Client: The target is the bacterial immunogenic protein MPT70: MDNTLRGTGPFTLFAPIDKAFERLPQETKDTLWANKSKLKQVLSYHVVKGKLTADDLKDGQQIQTLEGHKFTVRRDGGTIYIDKAVLKVSNIPCSNGELHVLEDVIMPPLAK

The starting nanobody, numbered sequentially along its chain, is: EVQLVESGGGLVRAGGSLRLSCAASLRTSNFIIITMGWFRQDPGKEREFVAAIMWGSGYTSYPDSVKGRFTISKDNARNAVYLQMNNLKPEDTAVYYCAVDALDPESDKLEEYWGQGTQVTVSS

Consultant: Every structure and effect on binding discussed here is computed rather than measured.

Client: What does D108F+E112Q do? In the binder's CDR3, Asp108 forms a salt bridge with target Lys49, while Glu112 grazes target Lys36.

Consultant: It is predicted to diminish binding greatly, and no reliable pose emerges. Removing two negative charges near target lysines may be responsible, though their effects cannot be separated.

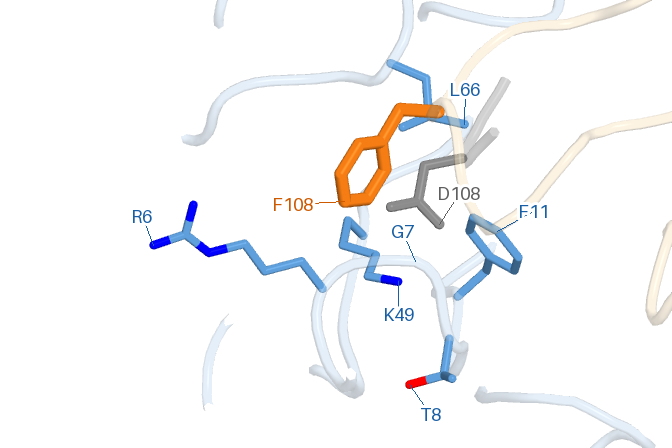
D108F laid onto the reference pose near target Phe11 and Lys49, with the old side chain gray, the new one orange and target residues blue. Each close-up shows one of several predicted models, with close polar atoms joined by dashes; the text goes by what most predictions agree on, which may be fewer bonds.

Client: And D108T+L110E? Besides Asp108, this changes CDR3's Leu110, which rests against target Lys40 and Leu43 and hydrogen-bonds to Lys40 through its backbone.

Consultant: The predicted loss is large, with the binder's placement uncertain. Giving up both a salt bridge and a hydrophobic contact could explain it.

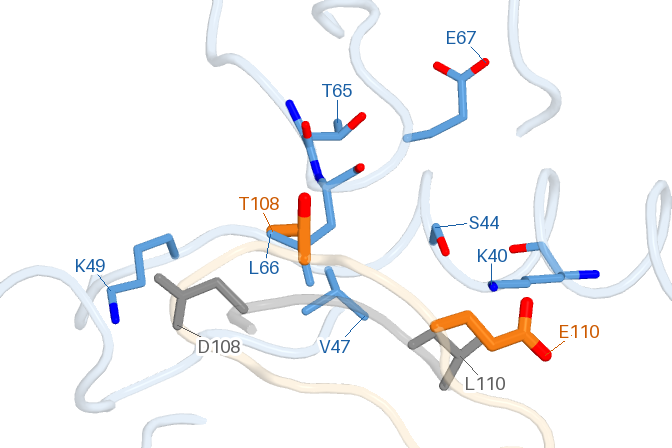
D108T+L110E laid onto the reference pose near target Lys40, Ser44 and Lys49.

Client: What about D108V alone, at the partner of target Lys49?

Consultant: It comes out far behind in the prediction, without a dependable pose. Valine cannot pair with lysine, so this single replacement suggests that the negative charge matters.

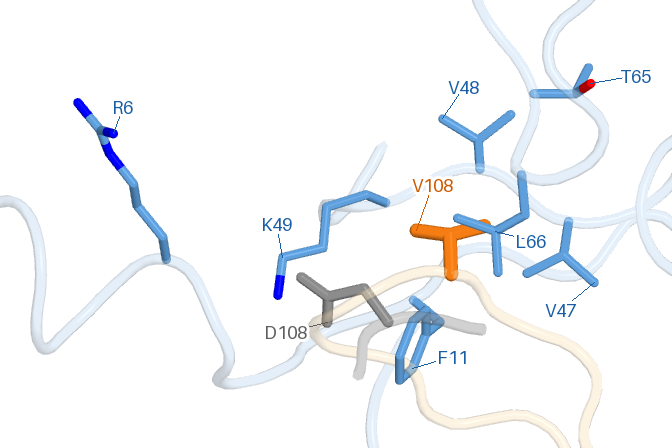
D108V laid onto the reference pose near target Phe11 and Lys49.

Client: How does D101N+L110K fare? CDR3's Asp101 has a salt bridge to target Lys36, and Leu110 lies against target Lys40 and Leu43.

Consultant: It is predicted to bind much worse, and its position is unresolved. Losing an acid and adding a lysine may be unfavorable beside an already positive target helix.

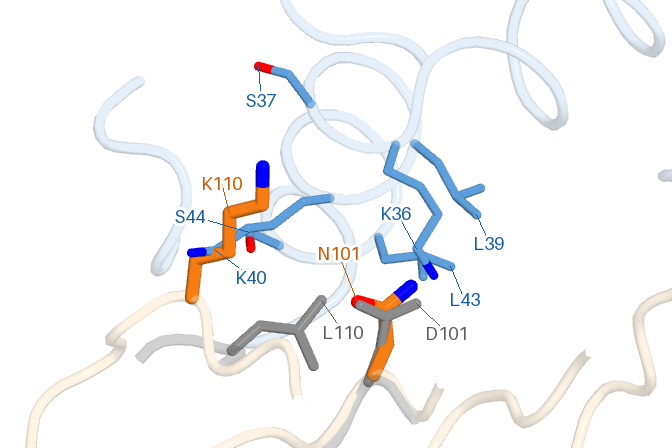
D101N+L110K laid onto the reference pose near target Lys36, Lys40 and Leu43.

Client: What happens with P105M? This CDR3 proline only brushes target Gly7, Thr8, Gly9, Phe11 and Asn96.

Consultant: The predicted effect is negative, and no trustworthy pose results. Such light contacts explain little, but proline's rigid ring may help shape the binder's loop.

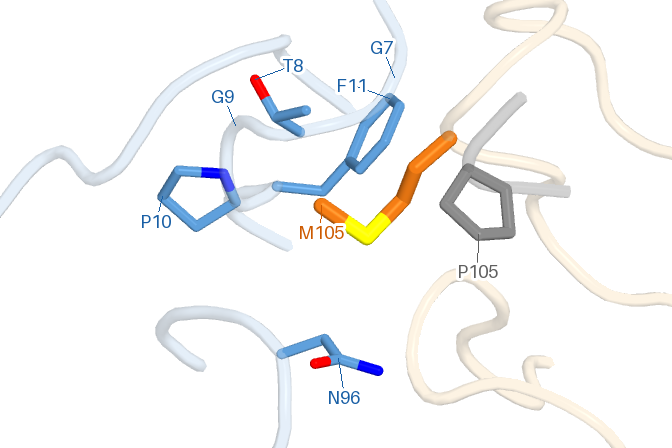
P105M near target Thr8, Phe11 and Asn96.

Client: And G56I, in CDR2, where the glycine has no consistent contact with the target?

Consultant: That is predicted to boost binding greatly, and it becomes the reference. Ile56 reaches Ala15 and Leu99 on the target's strands, while binder Leu103 gains contact with target Leu13. The branched side chain probably covers a hydrophobic patch that glycine leaves unused.

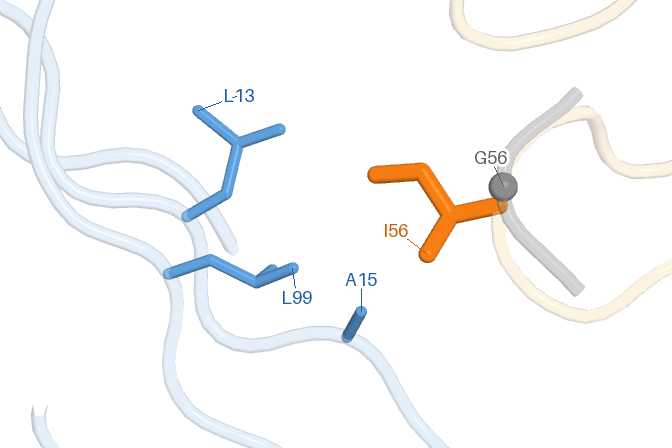
G56I with target Leu13, Ala15 and Leu99.

Client: What does S57P do on top of that? CDR2's Ser57 sits against target Asp18.

Consultant: It comes out behind in the prediction. Pro57 touches target Ile17, Asp18 and Phe21, and binder Met54 gains target Leu43, but binder Leu103 loses target Leu13. Proline has neither a hydroxyl nor a backbone NH, so it may be a poor neighbor for the aspartate.

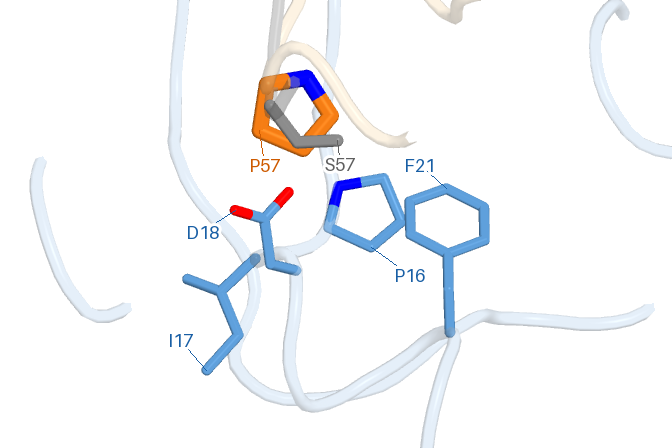
S57P with target Ile17, Asp18 and Phe21.

Client: What about S29Y+I34F in CDR1? Ser29 makes no lasting contact, and Ile34 leans on target Leu43.

Consultant: Predicted binding is essentially unchanged, so the reference stays. Tyr29 finds no steady partner, while Phe34 reaches target Leu13, Leu43 and Val47. Binder Leu103 trades target Leu13 and Val47 for Leu66, so the ring may merely take over surface that is already covered.

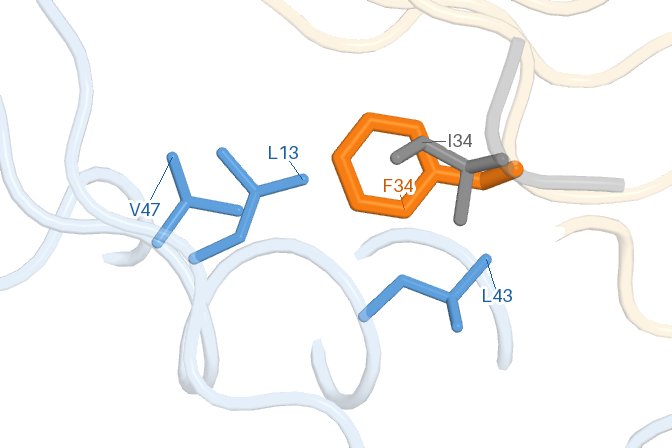
I34F with target Leu13, Leu43 and Val47.

Client: And M54F+E112Y? CDR2's Met54 lies against target Phe21 and Trp33, and Glu112 now touches target Lys36 and forms a salt bridge with Lys40.

Consultant: There is a large predicted loss, with no convincing pose. A rigid ring may fit the target's aromatics less well than flexible methionine, and tyrosine gives up the charge pair. Either could be responsible.

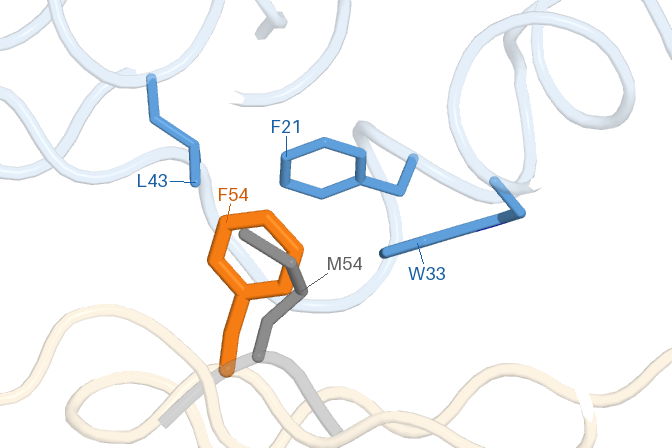
M54F near target Phe21, Trp33 and Leu43.

Client: How about P105R? In this reference, the proline's backbone hydrogen-bonds to target Thr8.

Consultant: The prediction puts it far behind. Arg105 lies against target Phe11 and Asn96, but the bond to Thr8 is gone and binder Leu103 loses target Leu13. As with methionine, the loop may miss proline's constraint.

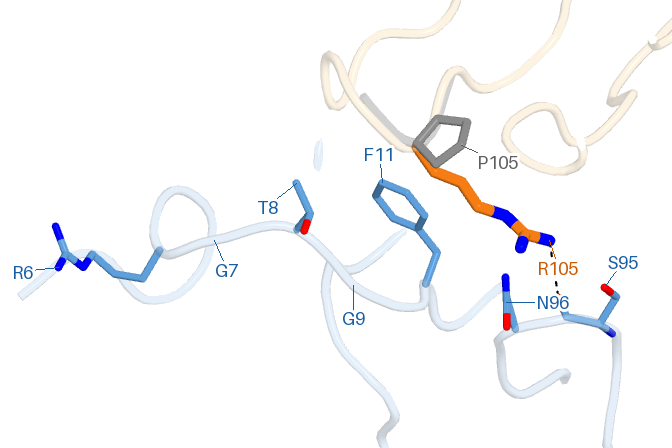
P105R with target Thr8, Phe11 and Asn96.

Client: What does T35D do? CDR1's Thr35 rests against target Trp33.

Consultant: It brings a predicted gain and joins G56I in the reference. Asp35 hydrogen-bonds to Trp33. Binder Ile32, Ile34 and Met54 pick up target Phe11, Leu13 and Leu43 respectively, although binder Leu103 loses Leu13. A carboxylate probably suits this spot because it can accept a bond from the tryptophan's NH and has target Lys36 nearby.

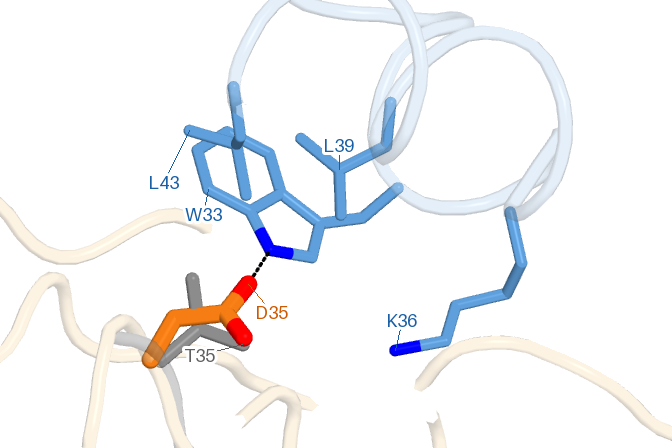
T35D with target Trp33, Lys36 and Leu39.

Client: And D108E, where the aspartate still pairs with target Lys49?

Consultant: The predicted effect is neutral, and Asp108 stays. Glutamate keeps both the packing and the salt bridge. Set beside valine, this suggests that charge matters more here than exact length.

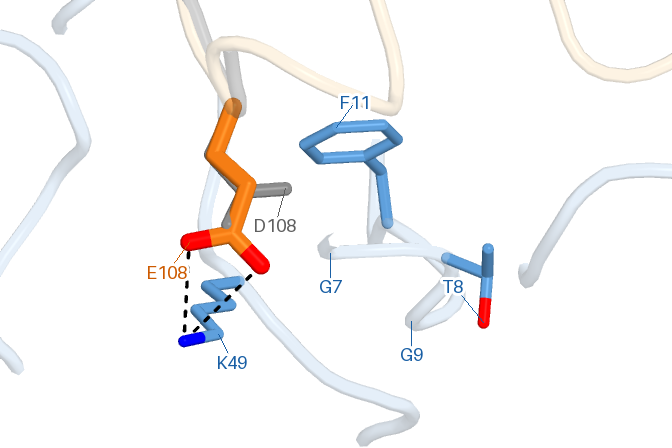
D108E with target Phe11 and Lys49.

Client: What about I34L+M54L? Ile34 touches target Leu13 and Leu43, and Met54 touches target Phe21, Trp33 and Leu43.

Consultant: The pair is predicted to diminish binding. Leu34 loses Leu13, Leu54 loses Leu43, and binder Ser57 leaves target Ile17. Binder Asp35 gains a salt bridge to target Lys36 and contact with Leu43, and binder Ser61 hydrogen-bonds to Trp33, but these apparently cannot offset the thinner hydrophobic packing.

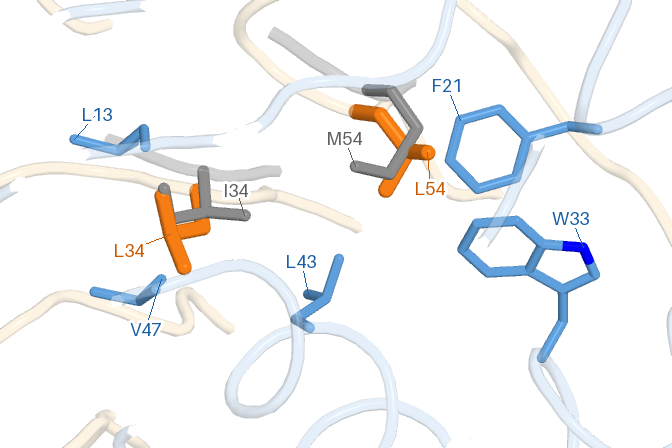
I34L+M54L with target Leu13, Phe21, Trp33 and Leu43.

Client: How does Y59L+P105Y fare? CDR2's Tyr59 spans target Asp18, Phe21, Glu22 and Trp33, while Pro105 skims the target's Gly7 loop, Phe11 and Asn96.

Consultant: It is predicted to bind far worse, and the pose is uncertain. Leucine probably cannot cover the tyrosine's broad footprint, but the proline is lost too, so neither takes the blame alone.

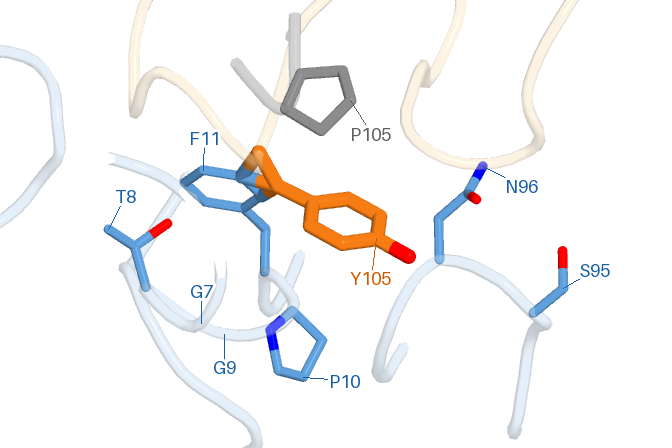
P105Y near target Thr8, Phe11 and Asn96.

Client: What does P105R do with Asp35 present, now that the proline only skims that surface?

Consultant: The predicted effect is again strongly negative. Arg105 contacts target Phe11 and hydrogen-bonds to Asn96, and binder Ser61 bonds to target Trp33. However, binder Asn30 loses its backbone bond to Asn96, and binder Ile32 loses Phe11. A long side chain here seems to disturb neighboring contacts.

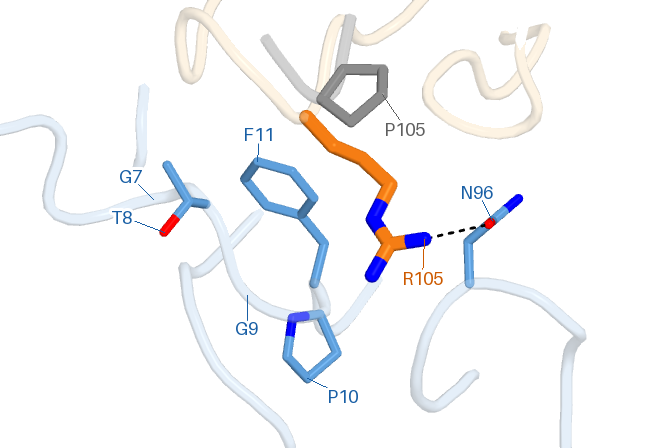
P105R with target Gly9, Phe11 and Asn96.

Client: And S57P in this reference, where the serine touches target Ile17 and Asp18?

Consultant: This time the predicted loss is large. Proline adds target Phe21 and binder Ser61 bonds to Trp33, but binder Ile56 loses target Leu13 and binder Glu112 loses its salt bridge to Lys40. Replacing the small polar residue may shift how the binder sits.

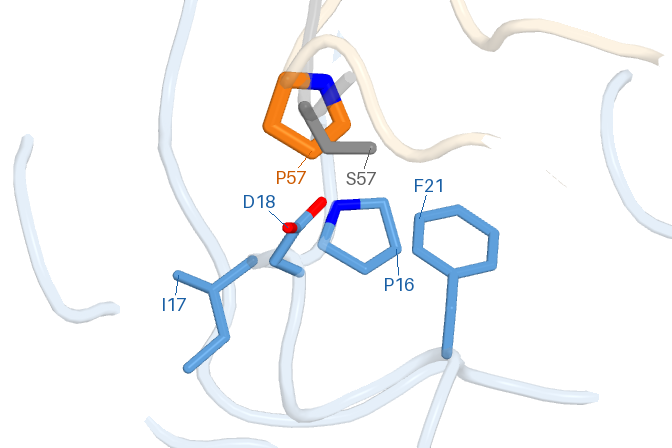
S57P with target Pro16, Ile17, Asp18 and Phe21.

Client: What about I34L+D101I? Ile34 contacts target Leu13 and Leu43, and Asp101 pairs with target Lys36.

Consultant: It comes out ahead in the prediction, and both replacements enter the reference. Leu34 keeps both contacts, while Ile101 nestles against target Lys36, Leu39, Lys40 and Leu43. Binder Asp35 takes over the Lys36 salt bridge and touches Leu39, and binder Pro105 gains target Phe11. Binder Ile32, Ala52 and Leu103 lose target Phe11, Trp33 and Val47 respectively.

Isoleucine plausibly suits the leucines and the lysines' hydrocarbon stems once Asp35 supplies the charge, but neither replacement appears alone, so the credit belongs to the pair.

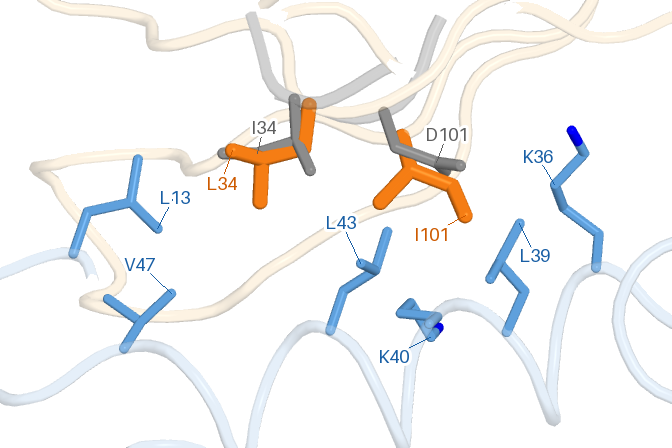
I34L+D101I with target Leu13, Lys36, Leu39, Lys40 and Leu43.

Client: And S57W, replacing the serine beside target Ile17 and Asp18?

Consultant: It is predicted to bind worse. Trp57 lies against target Ala15, Leu99 and Val101 and hydrogen-bonds to the Pro16 backbone, and binder Ser61 bonds to target Trp33. But binder Ile56 loses Ala15, so the bulky ring may compete for its patch. Like proline, it removes the small polar side chain beside Asp18.

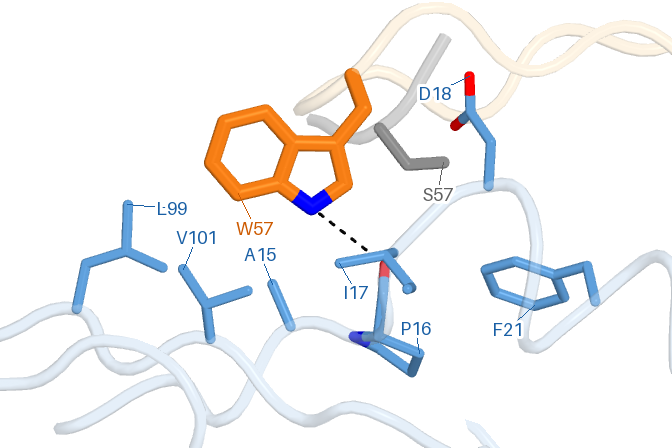
S57W with target Ala15, Pro16, Leu99 and Val101.

Client: Which design is best overall?

Consultant: The one carrying I34L+T35D+G56I+D101I, which has a confidently modelled interface and is predicted to bind far better than the start: EVQLVESGGGLVRAGGSLRLSCAASLRTSNFIILDMGWFRQDPGKEREFVAAIMWISGYTSYPDSVKGRFTISKDNARNAVYLQMNNLKPEDTAVYYCAVIALDPESDKLEEYWGQGTQVTVSS

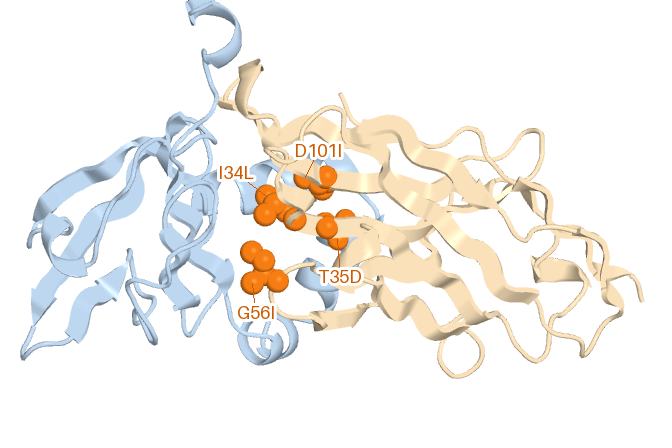
The final complex, with the target pale blue, the binder pale orange and side chains that differ from the start as orange spheres.

Client: So what does this target want from a binder?

Consultant: The predictions favor hydrophobic coverage flanked by acids. On the binder, that means Ile56 against target Leu13 and Ala15, Leu34 with Ile101 around target Leu43, and Leu110 against the same helix. Met54 and Tyr59 cover target Phe21 and Trp33, though replacements of these two and of Leu110 appear only in pairs. Binder Asp35, an acid at 108 and Glu112 meet target Lys36, Lys49 and Lys40 respectively.

They also favor keeping rigid Pro105 and small, polar Ser57. They disfavor long or bulky side chains at 105, proline or tryptophan at 57, and probably charge at 110 or any change that leaves those target lysines without an acidic partner. Extra contacts bring no predicted benefit when they displace existing ones.